# Reading a nanobody's interface with the toxin RelE

The starting design is a 123-residue nanobody that sets all three of its CDR loops against a largely helical face of RelE, a toxin from Bacteroidales. Nothing here has been tested at the bench: the structures and every effect on binding are computed.

Target sequence: MGRFKEDTACCPTLGMSLLLSAKSNTVKIRGAEILNDCCERHADVRTALIKWIQFVSRASWKNHSELKRDFPSADYVGGDRYVFNIRGNRYRLICVAVFFAGRLDIRFIGTHAEYDKINAQTI

Starting nanobody: QVQLVESGGGLVQAGGSLRLSCAASGRTDSTFAMGWFRQAPGKERESVAAITTFNDETHYADSVKGRFTISRDNSKNTVYLQMNSLKPEDTAVYYCAAALRLGYGSASDYAYWGQGTQVTVSS

The predicted pose of the binder on its target:
């Protein structure tokens, strides 16, 4: 499978996640449907998510230290899981970082109250 | 809300070229992608091309690959569709659209639509 615009993956939602990082050596994001569901519940998150996606899709993290350098406020909660703040303190975004593959797998996004109802280490 | 205005449609002979433009205004900072769709008489509306707002990643329908090029001028909130080697089967109303969802290959991902511009390709 080649990298460039004409060889995009076949599944629109999953392909969109892989397309976010189609350039070599940059972070790929998976789980776009989770982001879409949050945007439908909370329209005010879209602009902040677009900025976060733009930054992440251009990043090239090899390890924990490089991620923390770009996102000092991200909480590490074990198991390669990171909690990002989106739109200040309004939203929490949980990802599994797969550094060797250059990938973030989205597990959860929601308000602070929604976050308090889930287990960040297992969701 | 986002307003979209298409221009550049018209009558062209087979083998010719047209360039469509779509000027976007309003809250454009909350859209994930811009796209072109088309609808021929008696047919369903179909995706033609799309471009993401966060990293300019592109997608094309198989029927237009190699002939059409989508591009974006982010400083002007304008999206273009360069259509080369036009065929009579490209005759349709072309619509510009803006996505509120990640997953730009389906019309259901797009919330804002232009009025459409007619492209007619004569043999």
């Amino acid at each position: 499978m080649g990298r460039f615009k004409e060889d995009t993956a076949c599944c629109p939602t999953l392909g969109m996640s892989l397309l976010l990082s189609a350039k070599s050596n940059t972070v790929k994001i998976r789980g776009a449907e989770i982001l879409n569901d949050c945007c439908e519940r909370h329209a005010d998150v879209r602009t902040a998510l677009i900025k976060w996606i733009q930054f992440v899709s251009r990043a090239s993290w090899k390890n924990h230290s490089e991620l923390k350098r770009d996102f000092p406020s991200a909480d590490y909660v074990g198991g390669d899981r990171y909690v990002f703040n989106i739109r200040g303190n309004r939203y929490r975004l949980i990802c599994v970082a797969v550094f060797f593959a250059g990938r973030l797998d989205i597990r959860f996004i929601g308000t602070h109250a929604e976050y308090d109802k889930i287990n960040a280490q297992t969701i | 809300q986002v307003q979209l205005v298409e221009s550049g449609g018209g009558l062209v002979q087979a083998g010719g070229s047209l360039r469509l433009s779509c000027a976007a205004s309003g809250r454009t900072d909350s859209t994930f992608a811009m796209g072109w769709f088309r609808q021929a008489p008696g047919k369903e509306r179909e995706s033609v091309a799309a471009i993401t707002t966060f990293n300019d990643e592109t997608h094309y329908a198989d029927s237009v690959k190699g002939r059409f090029t989508i591009s974006r001028d982010n400083s002007k909130n304008t999206v273009y569709l360069q259509m080369n080697s036009l065929k009579p089967e490209d005759t349709a109303v072309y619509y510009c659209a803006a996505a509120l969802r990640l997953g730009y290959g389906s019309a259901s991902d797009y919330a804002y639509w232009g009025q459409g511009t007619q492209v007619t390709v004569s043999s």

Residues are numbered sequentially along each chain, with no antibody numbering scheme.

In CDR1, D29 rests on the target's T47, and F32 lies against its C39, R46 and I50. In CDR2, F54 covers the target's M16, L20, I53 and Q54, while E57 leans on L19.

CDR3 supplies the rest. L100 packs against the target's R46 and makes a backbone hydrogen bond to it. R101 lies along the target's N36 and forms a salt bridge with E40. L102 nestles among the target's M16, A32, L35 and I53, with a backbone hydrogen bond to N36, and Y104 touches L19.

Each step applies one or more swaps to the current lead, the best design so far.

## Step 1: S30E

The binder bearing S30E is predicted to engage the target about as tightly as the starting design does. In CDR1, serine only grazes the target's R46, T47 and I50, while glutamate packs against R46. The opposite charges look like a natural match, but no salt bridge appears, which may be why the contact adds little. S30 stays.

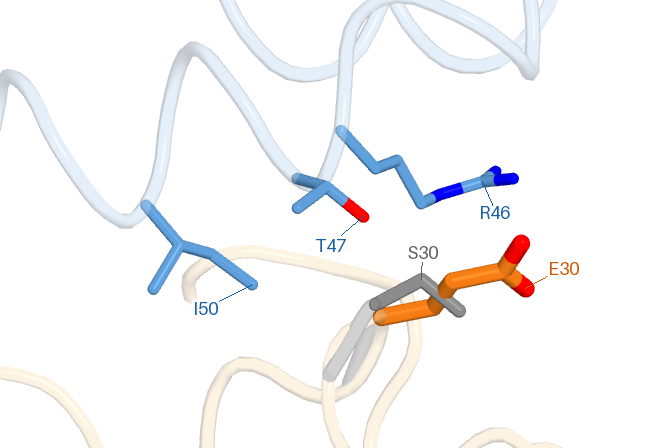
S30E beside the target's R46, T47 and I50, with the old side chain in gray, the new one in orange and target residues in blue. Dashes in these pictures mark polar contacts in a single prediction; the text goes by what most predictions agree on, which may be fewer bonds.

## Step 2: G103Y

G103Y weakens predicted affinity. This CDR3 glycine barely reaches the target's M16, whereas tyrosine packs against G15 and E33 and hydrogen-bonds to the E33 backbone. But the pose shifts: binder F54 and L102 lose M16, and R101 loses N36. The ring seems to make room for itself at its neighbors' expense, so glycine is kept.

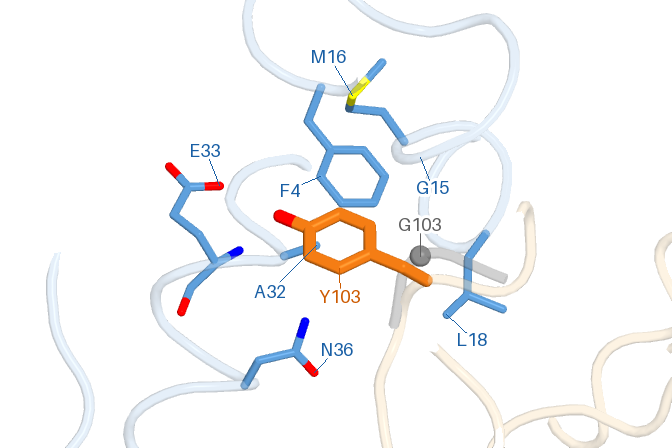
G103Y with the target's G15, M16, E33 and N36 among the residues drawn.

## Step 3: F32N

For F32N, the computed result is a large loss. The CDR1 phenylalanine sits against the target's C39, R46 and I50, and with asparagine the binder has no convincing placement. A small polar amide is probably a poor substitute for a ring covering sulfur, hydrocarbon and the flank of an arginine. F32 remains.

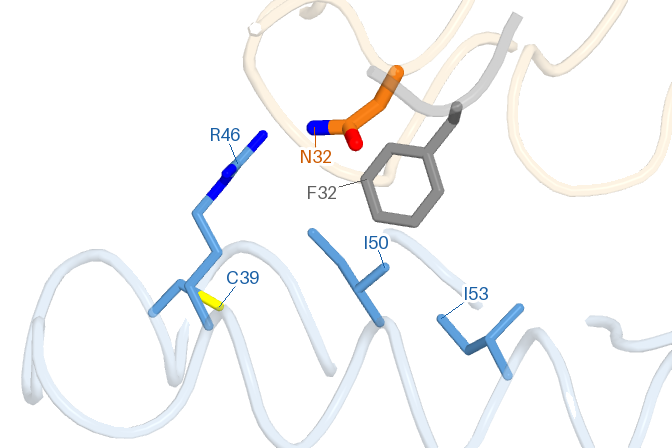
F32N near the target's C39, R46, I50 and I53.

## Step 4: T53S, N55H and L100V

With T53S, N55H and L100V, the binder is expected to hold far less tightly, and no reliable pose emerges. In CDR2, T53 only brushes the target's I50, and N55 its L20 and S57. L100 has the firmer contact, with the target's R46, and a shorter, branched valine could disturb it. The swaps cannot be judged separately, and all are dropped.

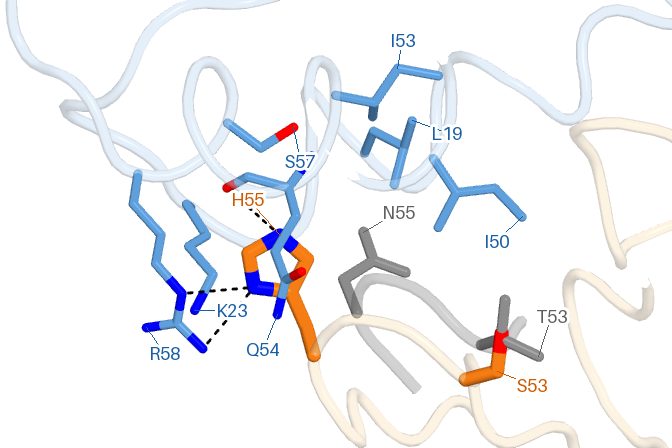
N55H and T53S, with target residues including I50, Q54 and S57.

## Step 5: A99S, L100R and G103R

Together, A99S, L100R and G103R sharply reduce predicted affinity. In this stretch of CDR3, A99 has no lasting target contact and G103 has little. Arginine at 100 would put positive charge beside the target's R46, a plausible source of trouble. With no trustworthy pose that remains a guess, and the lead is unchanged.

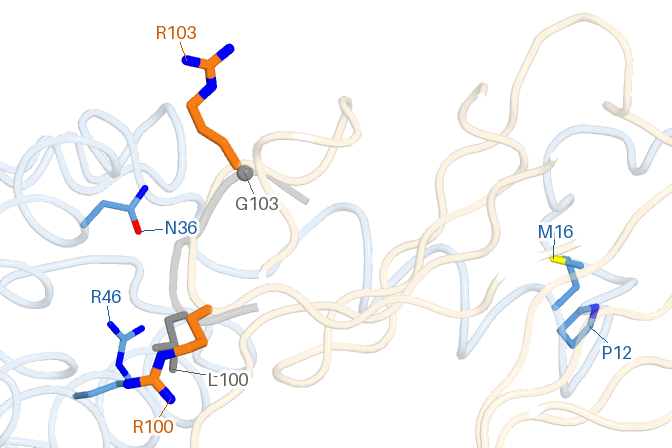
G103R and L100R with the target's P12, M16, N36 and R46.

## Step 6: F54Y, N55D and G105Y

The modelled verdict on F54Y, N55D and G105Y is a gain. The pose shifts, bringing the target's N-terminal stretch into play. Y54 keeps the target's I53 and Q54 but trades M16 and L20 for F4. D55 forms a salt bridge with the target's R3, which neutral asparagine could not do. In CDR3, Y105 reaches the target's M1 and K5 where glycine had no steady contact, and L102 exchanges M16 for F4.

Aromatic packing and charge pairing could both contribute. All three swaps enter the current lead.

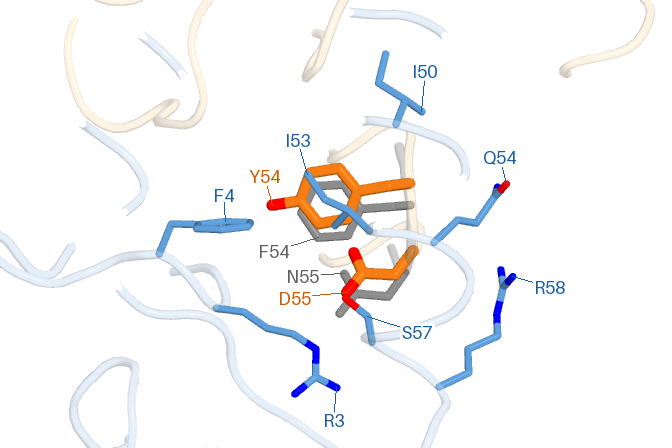
F54Y and N55D with the target's R3, F4, I53 and Q54 among the residues shown.

## Step 7: H59Y and Y104V

Carrying H59Y and Y104V, the binder is predicted to grip more tightly than the current lead. H59 in CDR2 and Y104 in CDR3 only skim the target's M1, and neither replacement keeps a steady contact. The pose moves again, and binder L102 loses the target's F4. These contacts do not explain the gain. Both swaps carry forward.

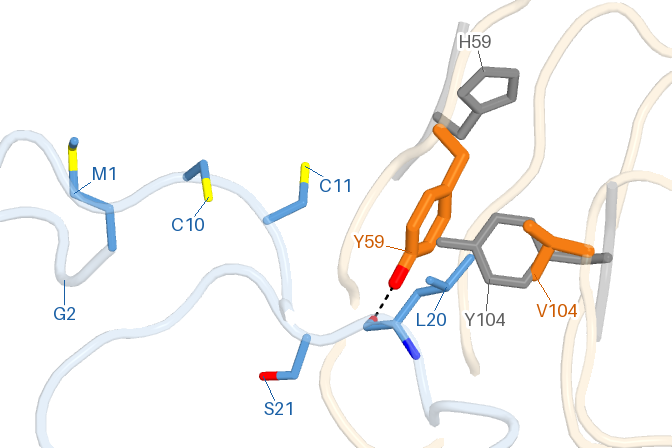
H59Y and Y104V, with target residues including M1, G2, L20 and S21.

## Step 8: S30T

S30T improves computed affinity. Threonine packs against the target's R46, which serine hardly touched, and neighboring binder D29 gains a hydrogen bond to the target's T47. Glutamate also reached R46 in step 1, on an earlier design, so that contact alone may not be enough. Threonine's compact, branched shape may steady CDR1 and help D29 line up. T30 joins the lead.

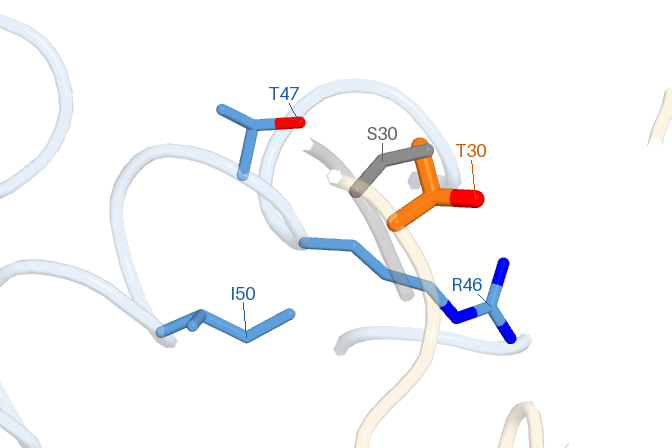
S30T beside the target's R46, T47 and I50.

## Step 9: D29S and F32L

The prediction for D29S with F32L is a heavy loss, with no credible pose. Serine may be too short to reproduce D29's packing and hydrogen bonding at the target's T47. Leucine is hydrophobic but lacks the flat face that F32 offers the target's C39, R46 and I50. Either swap could be responsible, and neither is kept.

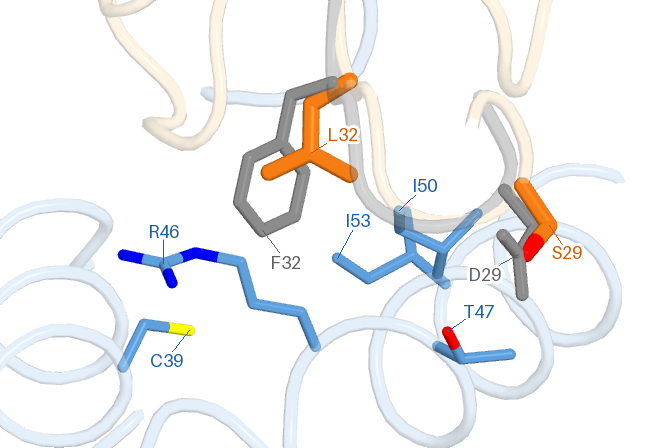
F32L and D29S laid onto the earlier design's pose, near the target's C39, R46, T47 and I50.

## Step 10: D29N and D55Y

The binder with D29N and D55Y is expected to bind much more weakly than the current lead. N29 preserves the packing and backbone hydrogen bond at the target's T47 but loses the additional hydrogen bond. In a shifted pose, Y55 gives up the salt bridge to the target's R3, instead packing on S21, S57 and R58 and hydrogen-bonding to the backbone of L20 and S21. The new contacts apparently cannot make up for what is lost, and both aspartates stay.

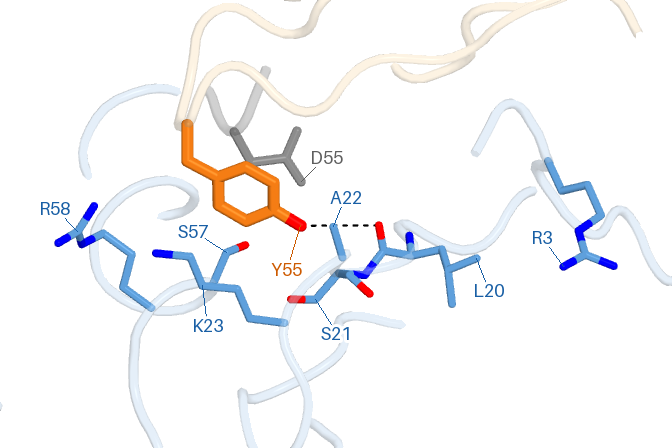
D55Y with the target's R3, L20, S21, S57 and R58 among the residues drawn.

## Step 11: T31K, D55T and G103K

T31K, D55T and G103K cut predicted affinity steeply, leaving no dependable pose. T31 in CDR1 only grazes the target's I50, and G103 now has no steady contact. Threonine at 55 cannot form the salt bridge with the target's R3, and two added lysines may sit poorly near an arginine-bearing surface. The causes cannot be separated, and the lead stands.

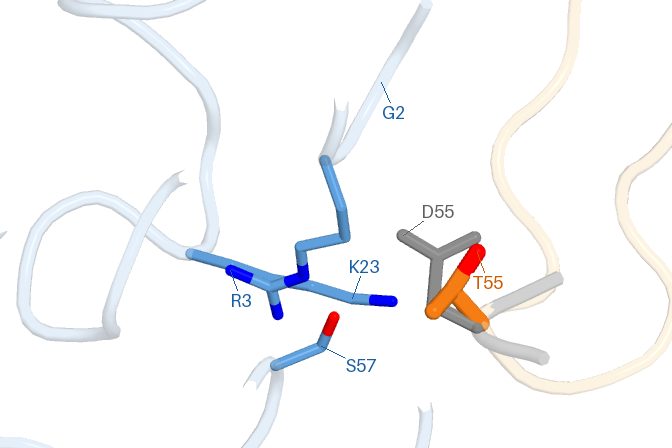
D55T laid onto the earlier design's pose, with the target's G2, R3, K23 and S57.

## Step 12: D55N and Y59H

D55N and Y59H, both returns to the starting residue, come out as a predicted loss. N55 leaves the target's R3 and rests on S57, while neither residue at 59 makes steady contact. Asparagine is nearly aspartate's shape, so the missing charge is the likeliest visible cause, though Y59H may contribute. D55 and Y59 are retained.

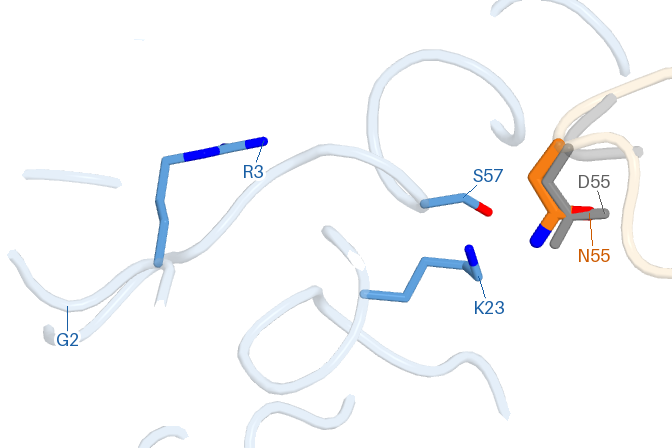
D55N near the target's G2, R3, K23 and S57.

## Step 13: R27N, F32Y and Y59A

With R27N, F32Y and Y59A, modelled binding is far weaker. In the lead, CDR1's R27 hydrogen-bonds to the target's T47, and asparagine loses that contact. Y32 keeps the target's R46 and I50 and adds a hydrogen bond to the R46 backbone, but leaves C39. A59 faintly touches the target's P12, T13 and L14.

The pose shifts, and binder R101 loses its salt bridge to the target's E40. The damage appears spread across the interface, and the set is discarded.

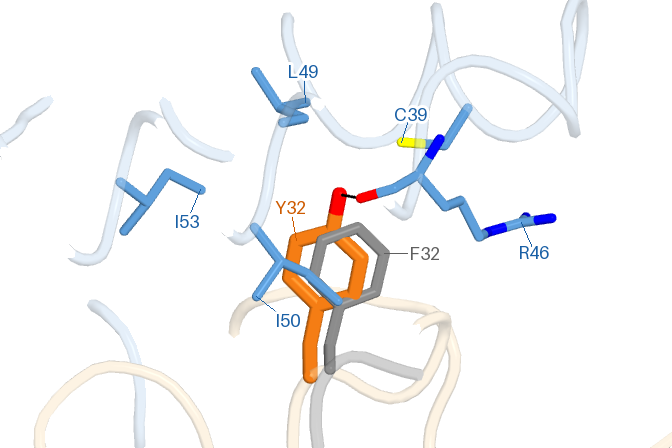
F32Y among the target's C39, R46, L49, I50 and I53.

## Step 14: T31I, D55N and A107E

T31I, D55N and A107E lower the expected affinity. Like threonine, I31 scarcely meets the target's I50, and position 107 in CDR3 still has no steady contact. N55 again loses the target's R3, only brushing S57 and R58. In the shifted pose, binder S47 hydrogen-bonds to the target's G2 backbone, and binder S47 and A50 pack on its F4. These additions do not seem to replace the salt bridge, and the lead holds.

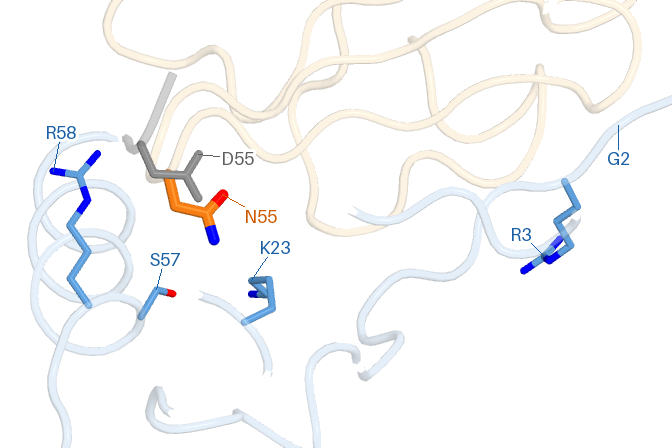
D55N with the target's G2, R3, K23, S57 and R58.

## Step 15: D29L, E57H and Y59V

The computed outcome for D29L, E57H and Y59V is a large loss, without a reliable pose. Leucine's side chain cannot hydrogen-bond to the target's T47, which makes D29L a reasonable suspect. Binder E57 only skirts the target's S21 and K23, and Y59 has no steady contact, though either could matter indirectly. None is adopted.

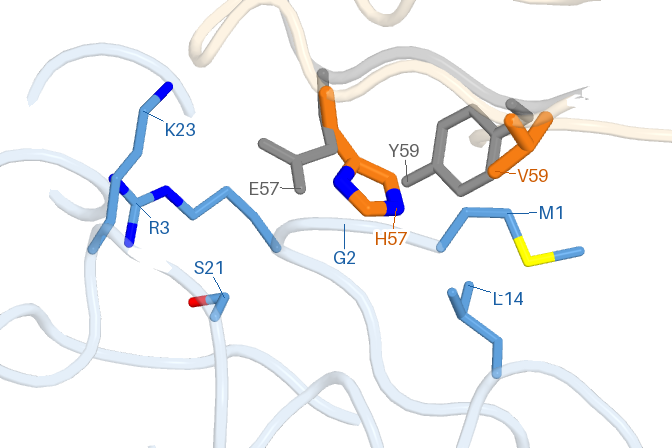
Y59V and E57H laid onto the earlier design's pose, with target residues including R3, S21 and K23.

## The resulting design

The best design overall is the lead from step 8, carrying S30T, F54Y, N55D, H59Y, Y104V and G105Y. It is predicted to bind far better than the start, and its interface is modelled with confidence.

Final nanobody: QVQLVESGGGLVQAGGSLRLSCAASGRTDTTFAMGWFRQAPGKERESVAAITTYDDETYYADSVKGRFTISRDNSKNTVYLQMNSLKPEDTAVYYCAAALRLGVYSASDYAYWGQGTQVTVSS

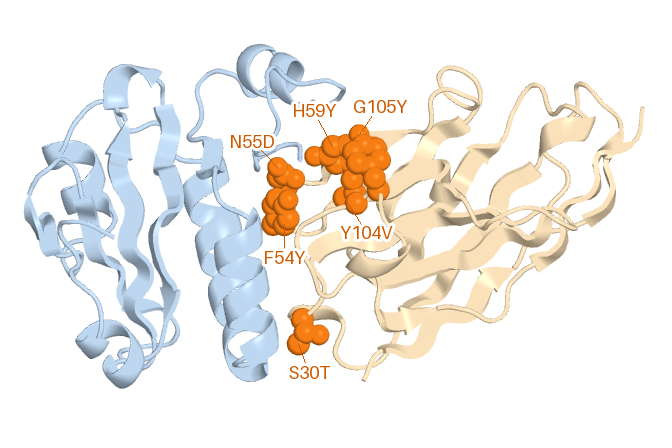
The final complex, with the target in pale blue, the binder in pale orange and the side chains that differ from the start as orange spheres.

## What RelE wants from a binder

In CDR1, the predictions favor phenylalanine at 32 against the target's C39, R46 and I50, a compact threonine at 30 beside R46, and D29 and R27 as hydrogen-bond partners for T47. In CDR2, they favor an aromatic at 54 over the target's I53 and Q54, and aspartate at 55 paired with R3. Y59, V104 and Y105 belong to the favored design, though their individual roles are unclear.

In CDR3, leucine at 100 packs on the target's R46, and arginine at 101 pairs with E33 and E40. Leucine at 102 fills the hydrophobic patch of the target's F4, A32, L35 and I53. R101 and L102 were never swapped, so their case rests on contacts alone.

The predictions argue against a small polar residue at 32 and a bulky ring at 103, each tested by itself. Replacing D29, D55 or L100 also fared poorly every time, though always alongside other swaps. Above all, they favor new contacts that leave the established packing and charge pairs around these positions intact.